Shaping a nanobody to a RidA family protein

A methionine stands in a loop at one side of this site, and from it the surface runs across helices where small alanines and threonines lie among charged side chains. The target is a RidA family protein from Pseudomonadota, and the binder is a nanobody of 117 residues. All structures and binding effects here are computed estimates, which only experiments could confirm.

The target sequence: MTSLQNALAATVLVLCTSGGAMAQAVIHNQDDANSPFAGSVIVPPGYTTYYISGSGPTVTNLNAPKDSIESFGDTATQTRTTLEGLKAKMEKLGVGFGDVVQARVYLAADPMNGGKMNPAAMNATWKTFFGTTAQPNKPARATIEAANLVKRGALVEIEFVAAKMVTPKR

The starting nanobody: QVQLQESGGGLVQPGGSLRLSCAASGSTSSINKMGWYRQAPGKQRELVAAIFSDGFTIYADSVKGRFTISRDNAKNTVYLQMNSLKPEDTAVYYCTATNFGKKKTYWGQGTQVTVSS

Predicted starting complex, target first:
Amino acid sequence: MTSLQNALAATVLVLCTSGGAMAQAVIHNQDDANSPFAGSVIVPPGYTTYYISGSGPTVTNLNAPKDSIESFGDTATQTRTTLEGLKAKMEKLGVGFGDVVQARVYLAADPMNGGKMNPAAMNATWKTFFGTTAQPNKPARATIEAANLVKRGALVEIEFVAAKMVTPKR
Amino acid sequence: QVQLQESGGGLVQPGGSLRLSCAASGSTSSINKMGWYRQAPGKQRELVAAIFSDGFTIYADSVKGRFTISRDNAKNTVYLQMNSLKPEDTAVYYCTATNFGKKKTYWGQGTQVTVSS
């Protein structure tokens, strides 16, 4: 009986895949409403994967010295401008923040936060872009303190991986 | 130097409202961000809300939808409107101001908010 049940299960699976398979949705396991990230994200077959280079802050004060904390701002400011820049870059690729499946956040010590990284300010800013009513999805995410970031004056760098089902043009 | 003077704390019943104010004085021309932190007994100090010079705001999850931060640039004053207060909101609330050029955050002395029946 078990071999026939196994054969039926395999036959049903093959028929589902050969009969014009229905695409499965990406699953964001994000049952903690207060968490800034999903516990895991599951991407089924058939999605295009987008590896998006790490981005840093943009200038908010043109009168400040080039490549300085004064020109980029504190951790919260730099998180906002980094995410705004990523959003614009991702629009050119045809993907949005709802398609982000993995993120890495790199923080440097913030002199306006006692010389410590400021994950609270980063998270509060991040939550204006992820897990909102307008964009409810959250990626899997890790955050670390780096000794330095490559761009002088940067306190934040963010790296995304996105996944989206794209239909080939005919 | 920047001096910060908080006001508006006190005792309130659950479900009530309070409005905190914080006036900045001294070298205020380069303040880029103002905000509020709080510390309950035995707890770490936590961000409550912040407002930037361009009006962008951020909030801790625990207060989102209940608290509103605003700023009067002419008075160099930040406000925290606290609605639907809960016992968990009981804390000392600290005003902050941040100068990006000097890489400094200035702190007020704090004002007590107590939410109790």

Numbering runs sequentially along each chain, without an antibody scheme. Each variant was built on the best design so far, called the reference, and compared with it.

The first variant combined Phe52 to Lys in CDR2 with Asn99 to Val in CDR3, and computed binding fell sharply. Phe52 had rested against the target's Ala76 and Thr77, while Asn99 only grazed its Met112. The variant could not be placed reliably. Replacing a ring with a flexible charge may have spoiled the packing, but the two mutations cannot be judged separately.

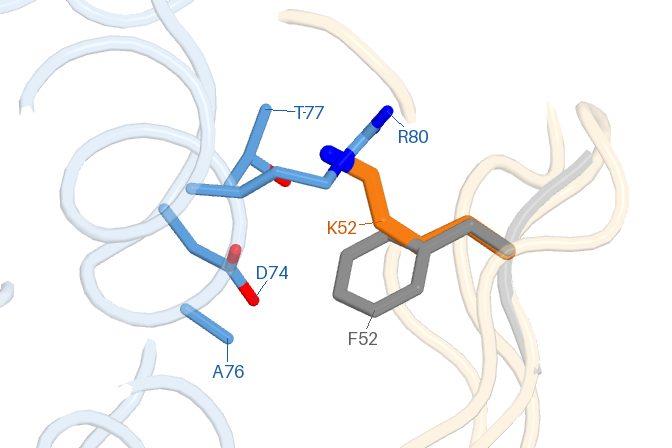
Phe52 to Lys, laid onto the reference pose near Asp74, Ala76, Thr77 and Arg80, with the old side chain gray, the new one orange and target residues blue. In every panel, a dashed line is a polar contact in that particular model; some don't hold up in repeat predictions, and the text doesn't count them.

With Asp54 to Gly, in CDR2, the modelled interface deteriorated badly. The aspartate had formed a salt bridge with the target's Arg80. Glycine offers no charge and loosens the backbone, and either could explain why no dependable pose emerged.

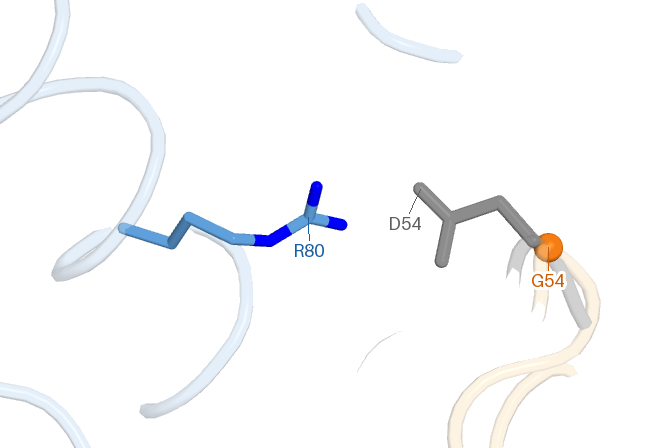
Asp54 to Gly, laid onto the reference pose beside the target's Arg80.

Lys33 to Gly, in CDR1, sent computed binding far down. The lysine had paired with Asp74 in a target loop. Without it the binding geometry was uncertain, suggesting that this design relied on the salt bridge.

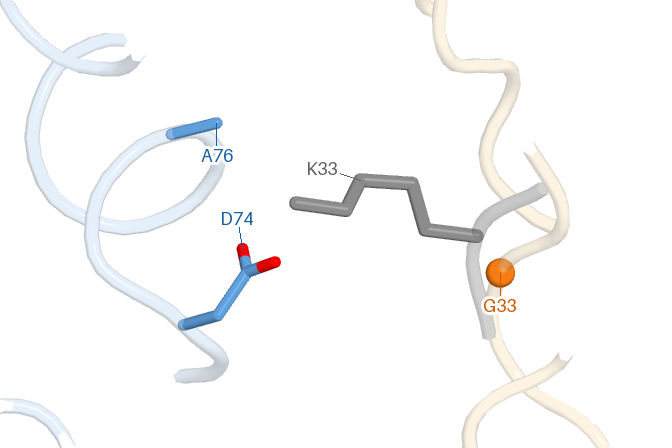
Lys33 to Gly, with the target's Asp74 and Ala76.

Next came Asp54 to Pro together with Phe56 to Trp, both in CDR2, and the modelled interface deteriorated severely. Phe56 had lain against the target's Arg80, Thr125 and Thr128. No convincing complex formed. Losing the charge at binder position 54 may have been enough, so the tryptophan's own effect remained unknown.

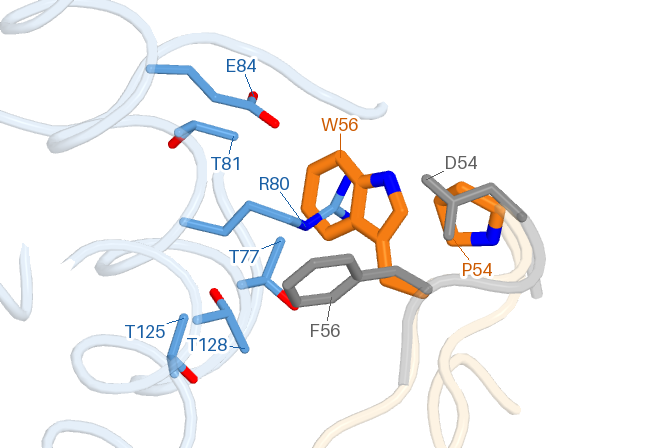
Asp54 to Pro and Phe56 to Trp, laid onto the reference pose near Arg80, Thr125 and Thr128 of the target.

Lys103 to Arg, in CDR3, raised computed binding. The lysine had packed against the target's Ile69 and Pro111. Arginine kept both and also made a salt bridge with Glu70, probably helped by its longer reach and broad charged tip. Although the binder's Lys64 lost a hydrogen bond to the backbone of the target's Lys127, this variant became the reference.

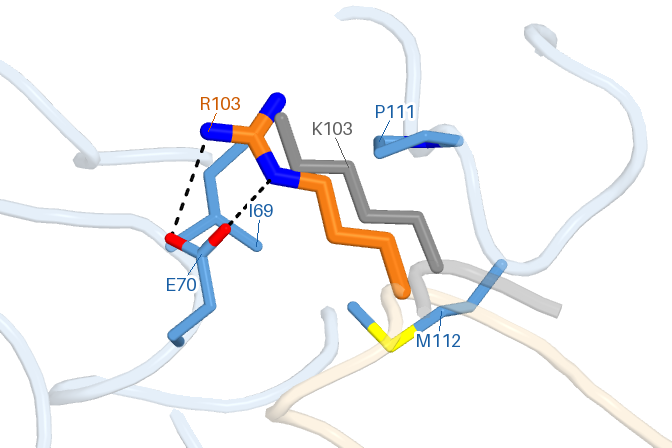
Lys103 to Arg, among the target's Ile69, Glu70, Pro111 and Met112.

After Tyr59 to Arg, in CDR2, computed binding went down. Both side chains merely brushed the target's Ala124, so the contacts did not explain the decline.

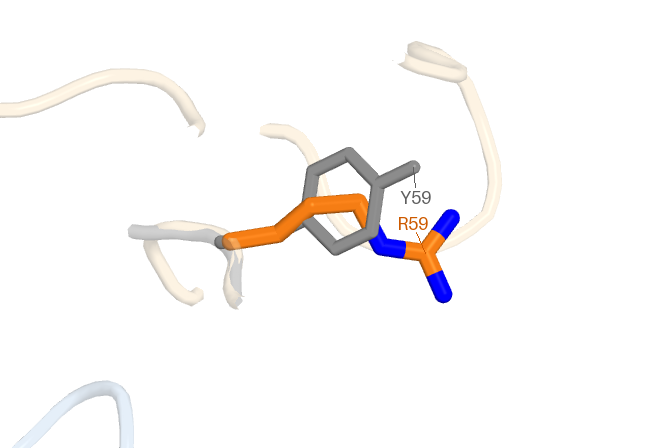
Tyr59 to Arg, with no target residue close enough to be drawn.

Gly101 to Ala, in CDR3, left computed binding about level. Either residue made only glancing contact with the target's Glu70, and the binder's Arg103 slipped off the target's Pro111. The added methyl group seemed tolerated, but was not kept.

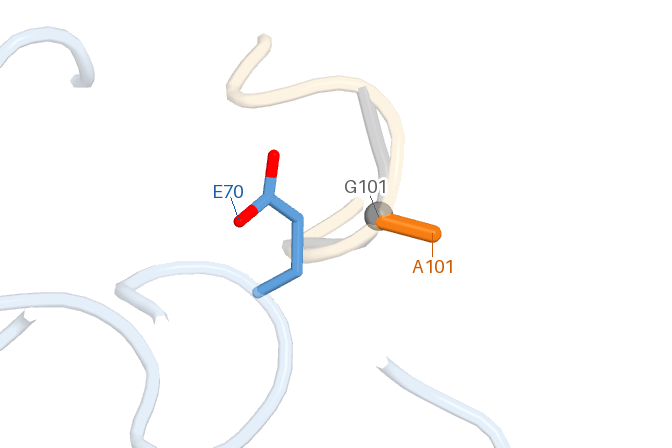
Gly101 to Ala, beside the target's Glu70.

When Lys33 to Ala was paired with Gly101 to Ala, the modelled interface deteriorated greatly. The model settled on no trustworthy arrangement. Since Ala101 alone had been neutral, the likelier cause was removing the lysine that paired with the target's Asp74.

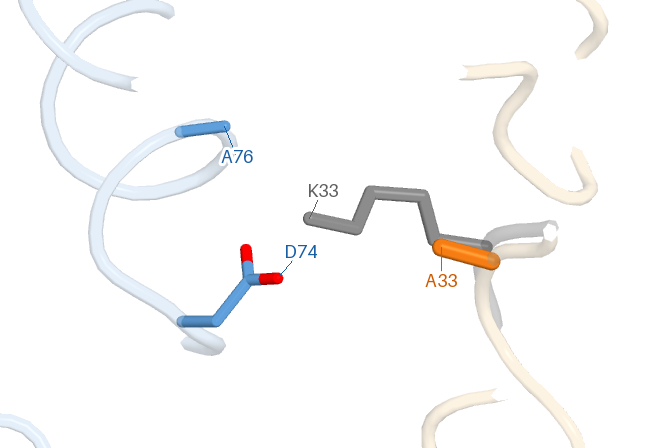
Lys33 to Ala, near the target's Asp74 and Ala76.

Lys33 to Tyr brought a steep drop in computed binding. The tyrosine packed against the target's Asp74 and hydrogen bonded to it, in place of the salt bridge. The binder's Phe100 gained the target's Glu70, but Thr98 and Arg103 lost their packing on the target's Met112 and Pro111. The bulky ring may have disturbed the seating of CDR3.

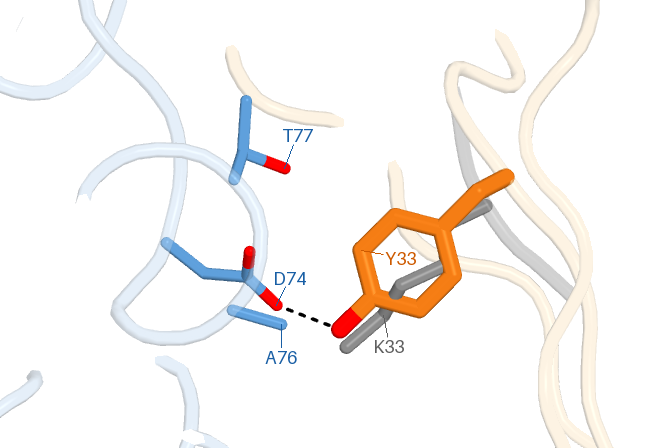
Lys33 to Tyr, with the target's Asp74, Ala76 and Thr77.

For Lys33 to Arg, computed binding went down heavily. Arginine preserved the positive charge that had faced the target's Asp74, yet no reliable pose was found. Size and shape apparently mattered here as well as charge.

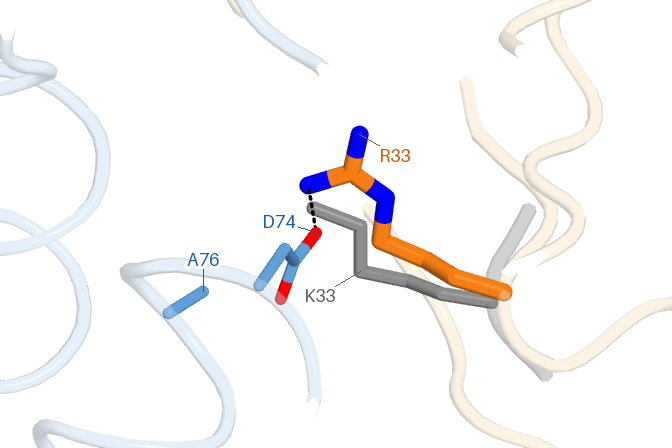
Lys33 to Arg, near the target's Asp74 and Ala76.

Phe100 to Trp, in CDR3, made the modelled interface deteriorate drastically. Phenylalanine had nestled among the target's Gly73, Asp74, Thr77 and Met112. Tryptophan left the placement unresolved, plausibly because its double ring was too large for that space.

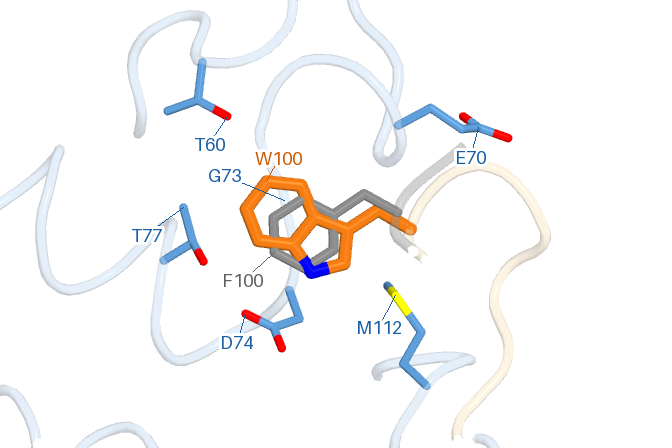
Phe100 to Trp, surrounded by target residues including Gly73, Asp74, Thr77 and Met112.

With Asn99 to Ala, the modelled interface improved. This CDR3 position stayed at the fringe of the target's Met112, while the binder's Phe52 gained packing against the target's Arg80. The benefit was probably indirect, perhaps from a smaller side chain letting the loops settle. Ala99 joined Arg103 in the reference.

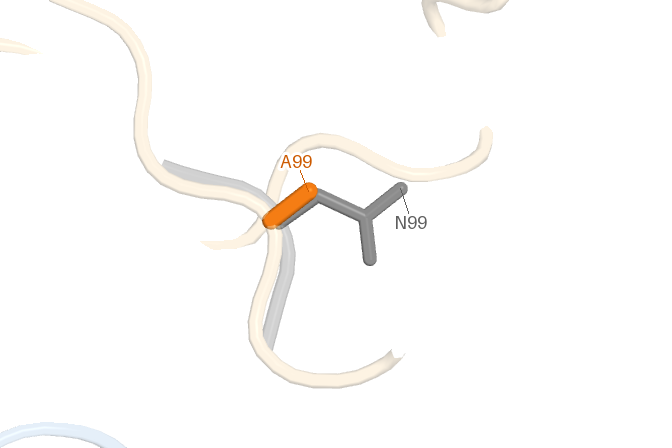
Asn99 to Ala, with no target residue near enough to be shown.

Lys33 to Gly was then combined with Gly101 to Ala, and computed binding went up. The salt bridge to the target's Asp74 disappeared, Gly33 made no lasting contact, and Ala101 still only skimmed the target's Glu70. The binder's Phe56 regained packing on the target's Thr125, while Phe52 let go of the target's Thr77 and Arg80, and Arg103 of its Ile69.

These contacts hardly explained the gain. Gly33 had been very damaging in the starting design, but now it had Ala99, Ala101 and Arg103 for company, so its effect appeared to depend on CDR3. Both mutations were carried forward, with neither earning the credit alone.

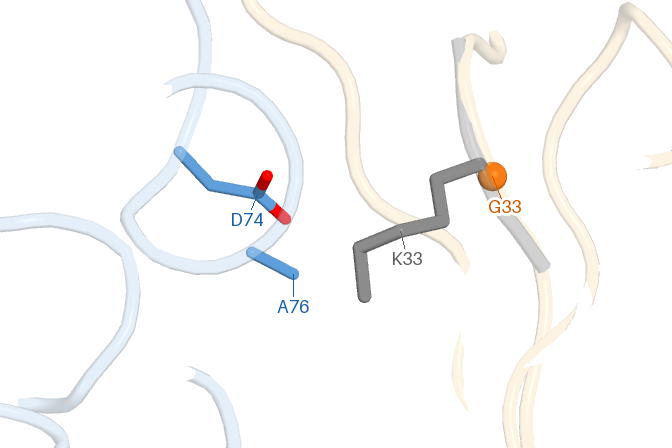
Lys33 to Gly, shown with the target's Asp74 and Ala76.

Ile58 to Val, in CDR2, lowered computed binding a great deal. Valine packed against the target's Ala124 and Thr125, just as isoleucine had. It is one carbon smaller, however, and may have filled the space against that helix less well.

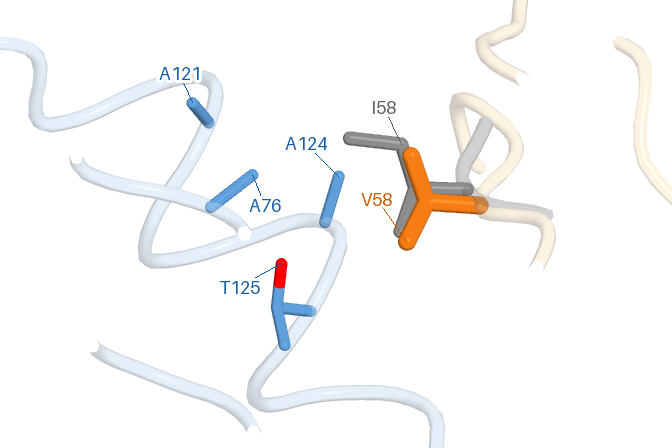
Ile58 to Val, facing the target's Ala76, Ala121, Ala124 and Thr125.

The modelled interface deteriorated sharply with Thr105 to His, in CDR3. Threonine had hydrogen bonded to the backbone of the target's Met112, whereas histidine scarcely reached that residue. Its ring presumably could not present a donor where the compact hydroxyl had.

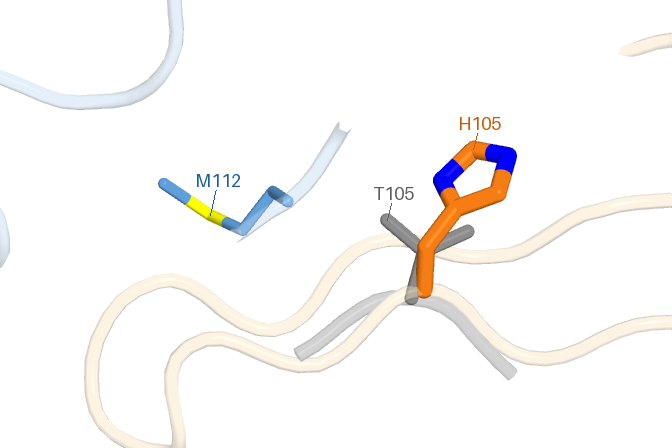
Thr105 to His, beside the target's Met112.

Tyr59 to Trp in CDR2, together with Thr98 to Met in CDR3, took computed binding down. Position 59 remained marginal to the target's Ala124. Thr98 had packed against the target's Met112, but the longer methionine lay against Asp74, a charged partner less suited to a nonpolar chain. Either mutation could have been responsible.

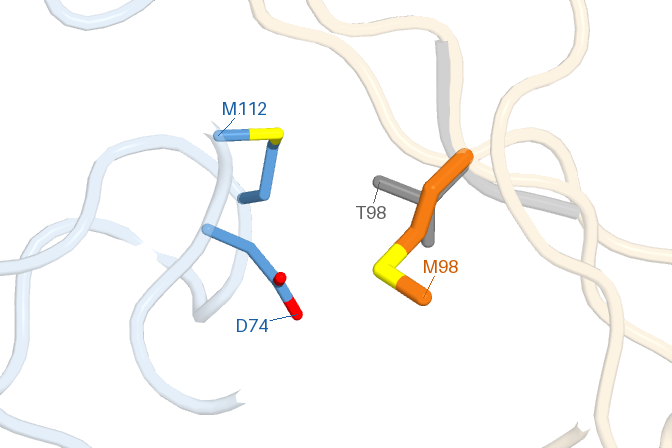
Thr98 to Met, with the target's Asp74 and Met112.

On changing Asp54 to Tyr, computed binding plunged, and no credible pose remained. Like glycine and proline, tyrosine could not form the salt bridge with the target's Arg80. That such different replacements all fared badly pointed to the missing negative charge.

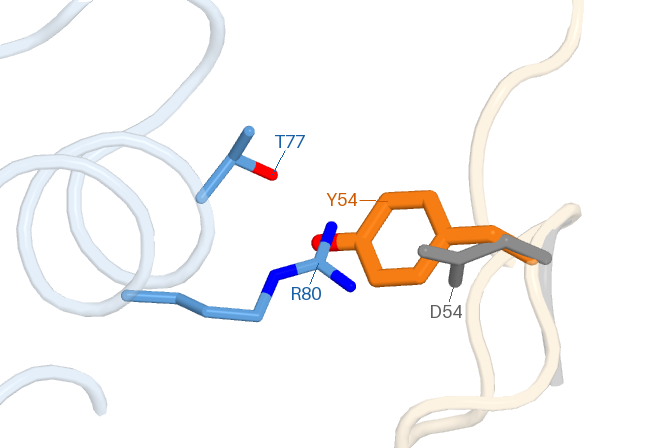
Asp54 to Tyr, laid onto the reference pose near the target's Thr77 and Arg80.

Phe52 to Tyr improved the modelled interface. The ring kept its packing on the target's Ala76 and added both packing and a hydrogen bond with Asp74, although the binder's Phe56 lost touch with the target's Thr128. The hydroxyl likely supplied a polar partner for the aspartate that Lys33 had once engaged. This variant became the reference.

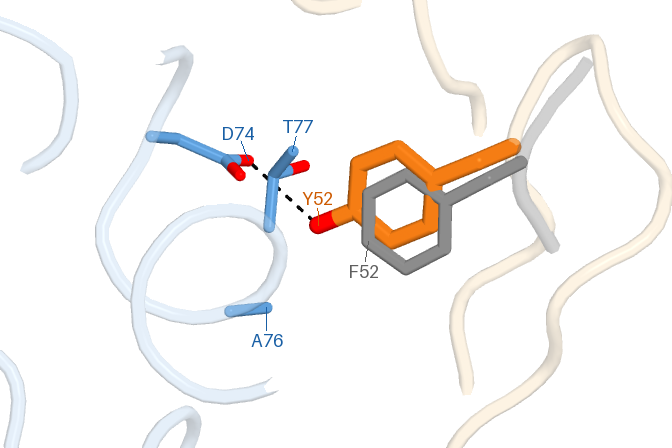
Phe52 to Tyr, with the target's Asp74, Ala76 and Thr77.

That design was the best overall, carrying Gly33, Tyr52, Ala99, Ala101 and Arg103. Its computed binding was far above that of the start, and its interface was predicted with confidence.

The final sequence: QVQLQESGGGLVQPGGSLRLSCAASGSTSSINGMGWYRQAPGKQRELVAAIYSDGFTIYADSVKGRFTISRDNAKNTVYLQMNSLKPEDTAVYYCTATAFAKRKTYWGQGTQVTVSS

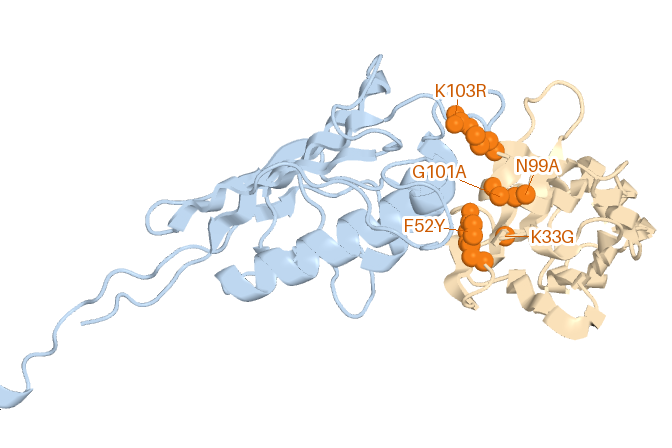
The final complex, with the target pale blue, the binder pale orange and side chains that differ from the start as orange spheres.

What, then, does this target want? The predictions favor matched charges, with the binder's Asp54 against the target's Arg80 and Arg103 against Glu70. The framework's Asp61 also paired with the target's Lys127, though it was never varied. Between these they favor closely fitted packing: Phe100 among the target's Gly73, Asp74, Thr77 and Met112, Phe56 on its Arg80 and Thr125, and Ile58 on its Ala124 and Thr125. They also favor well-placed hydroxyls, from Tyr52 to the target's Asp74 and from Thr105 to the backbone of its Met112, where Thr98 packs too.

On the binder, the predictions argue against removing the charge at 54, enlarging the ring at 100, shortening Ile58, putting histidine at 105, or placing tyrosine or arginine at 33. They favor alanine at 99, but glycine at 33 only alongside the altered CDR3, so a mutation at that position needs to be judged with its neighbours in place.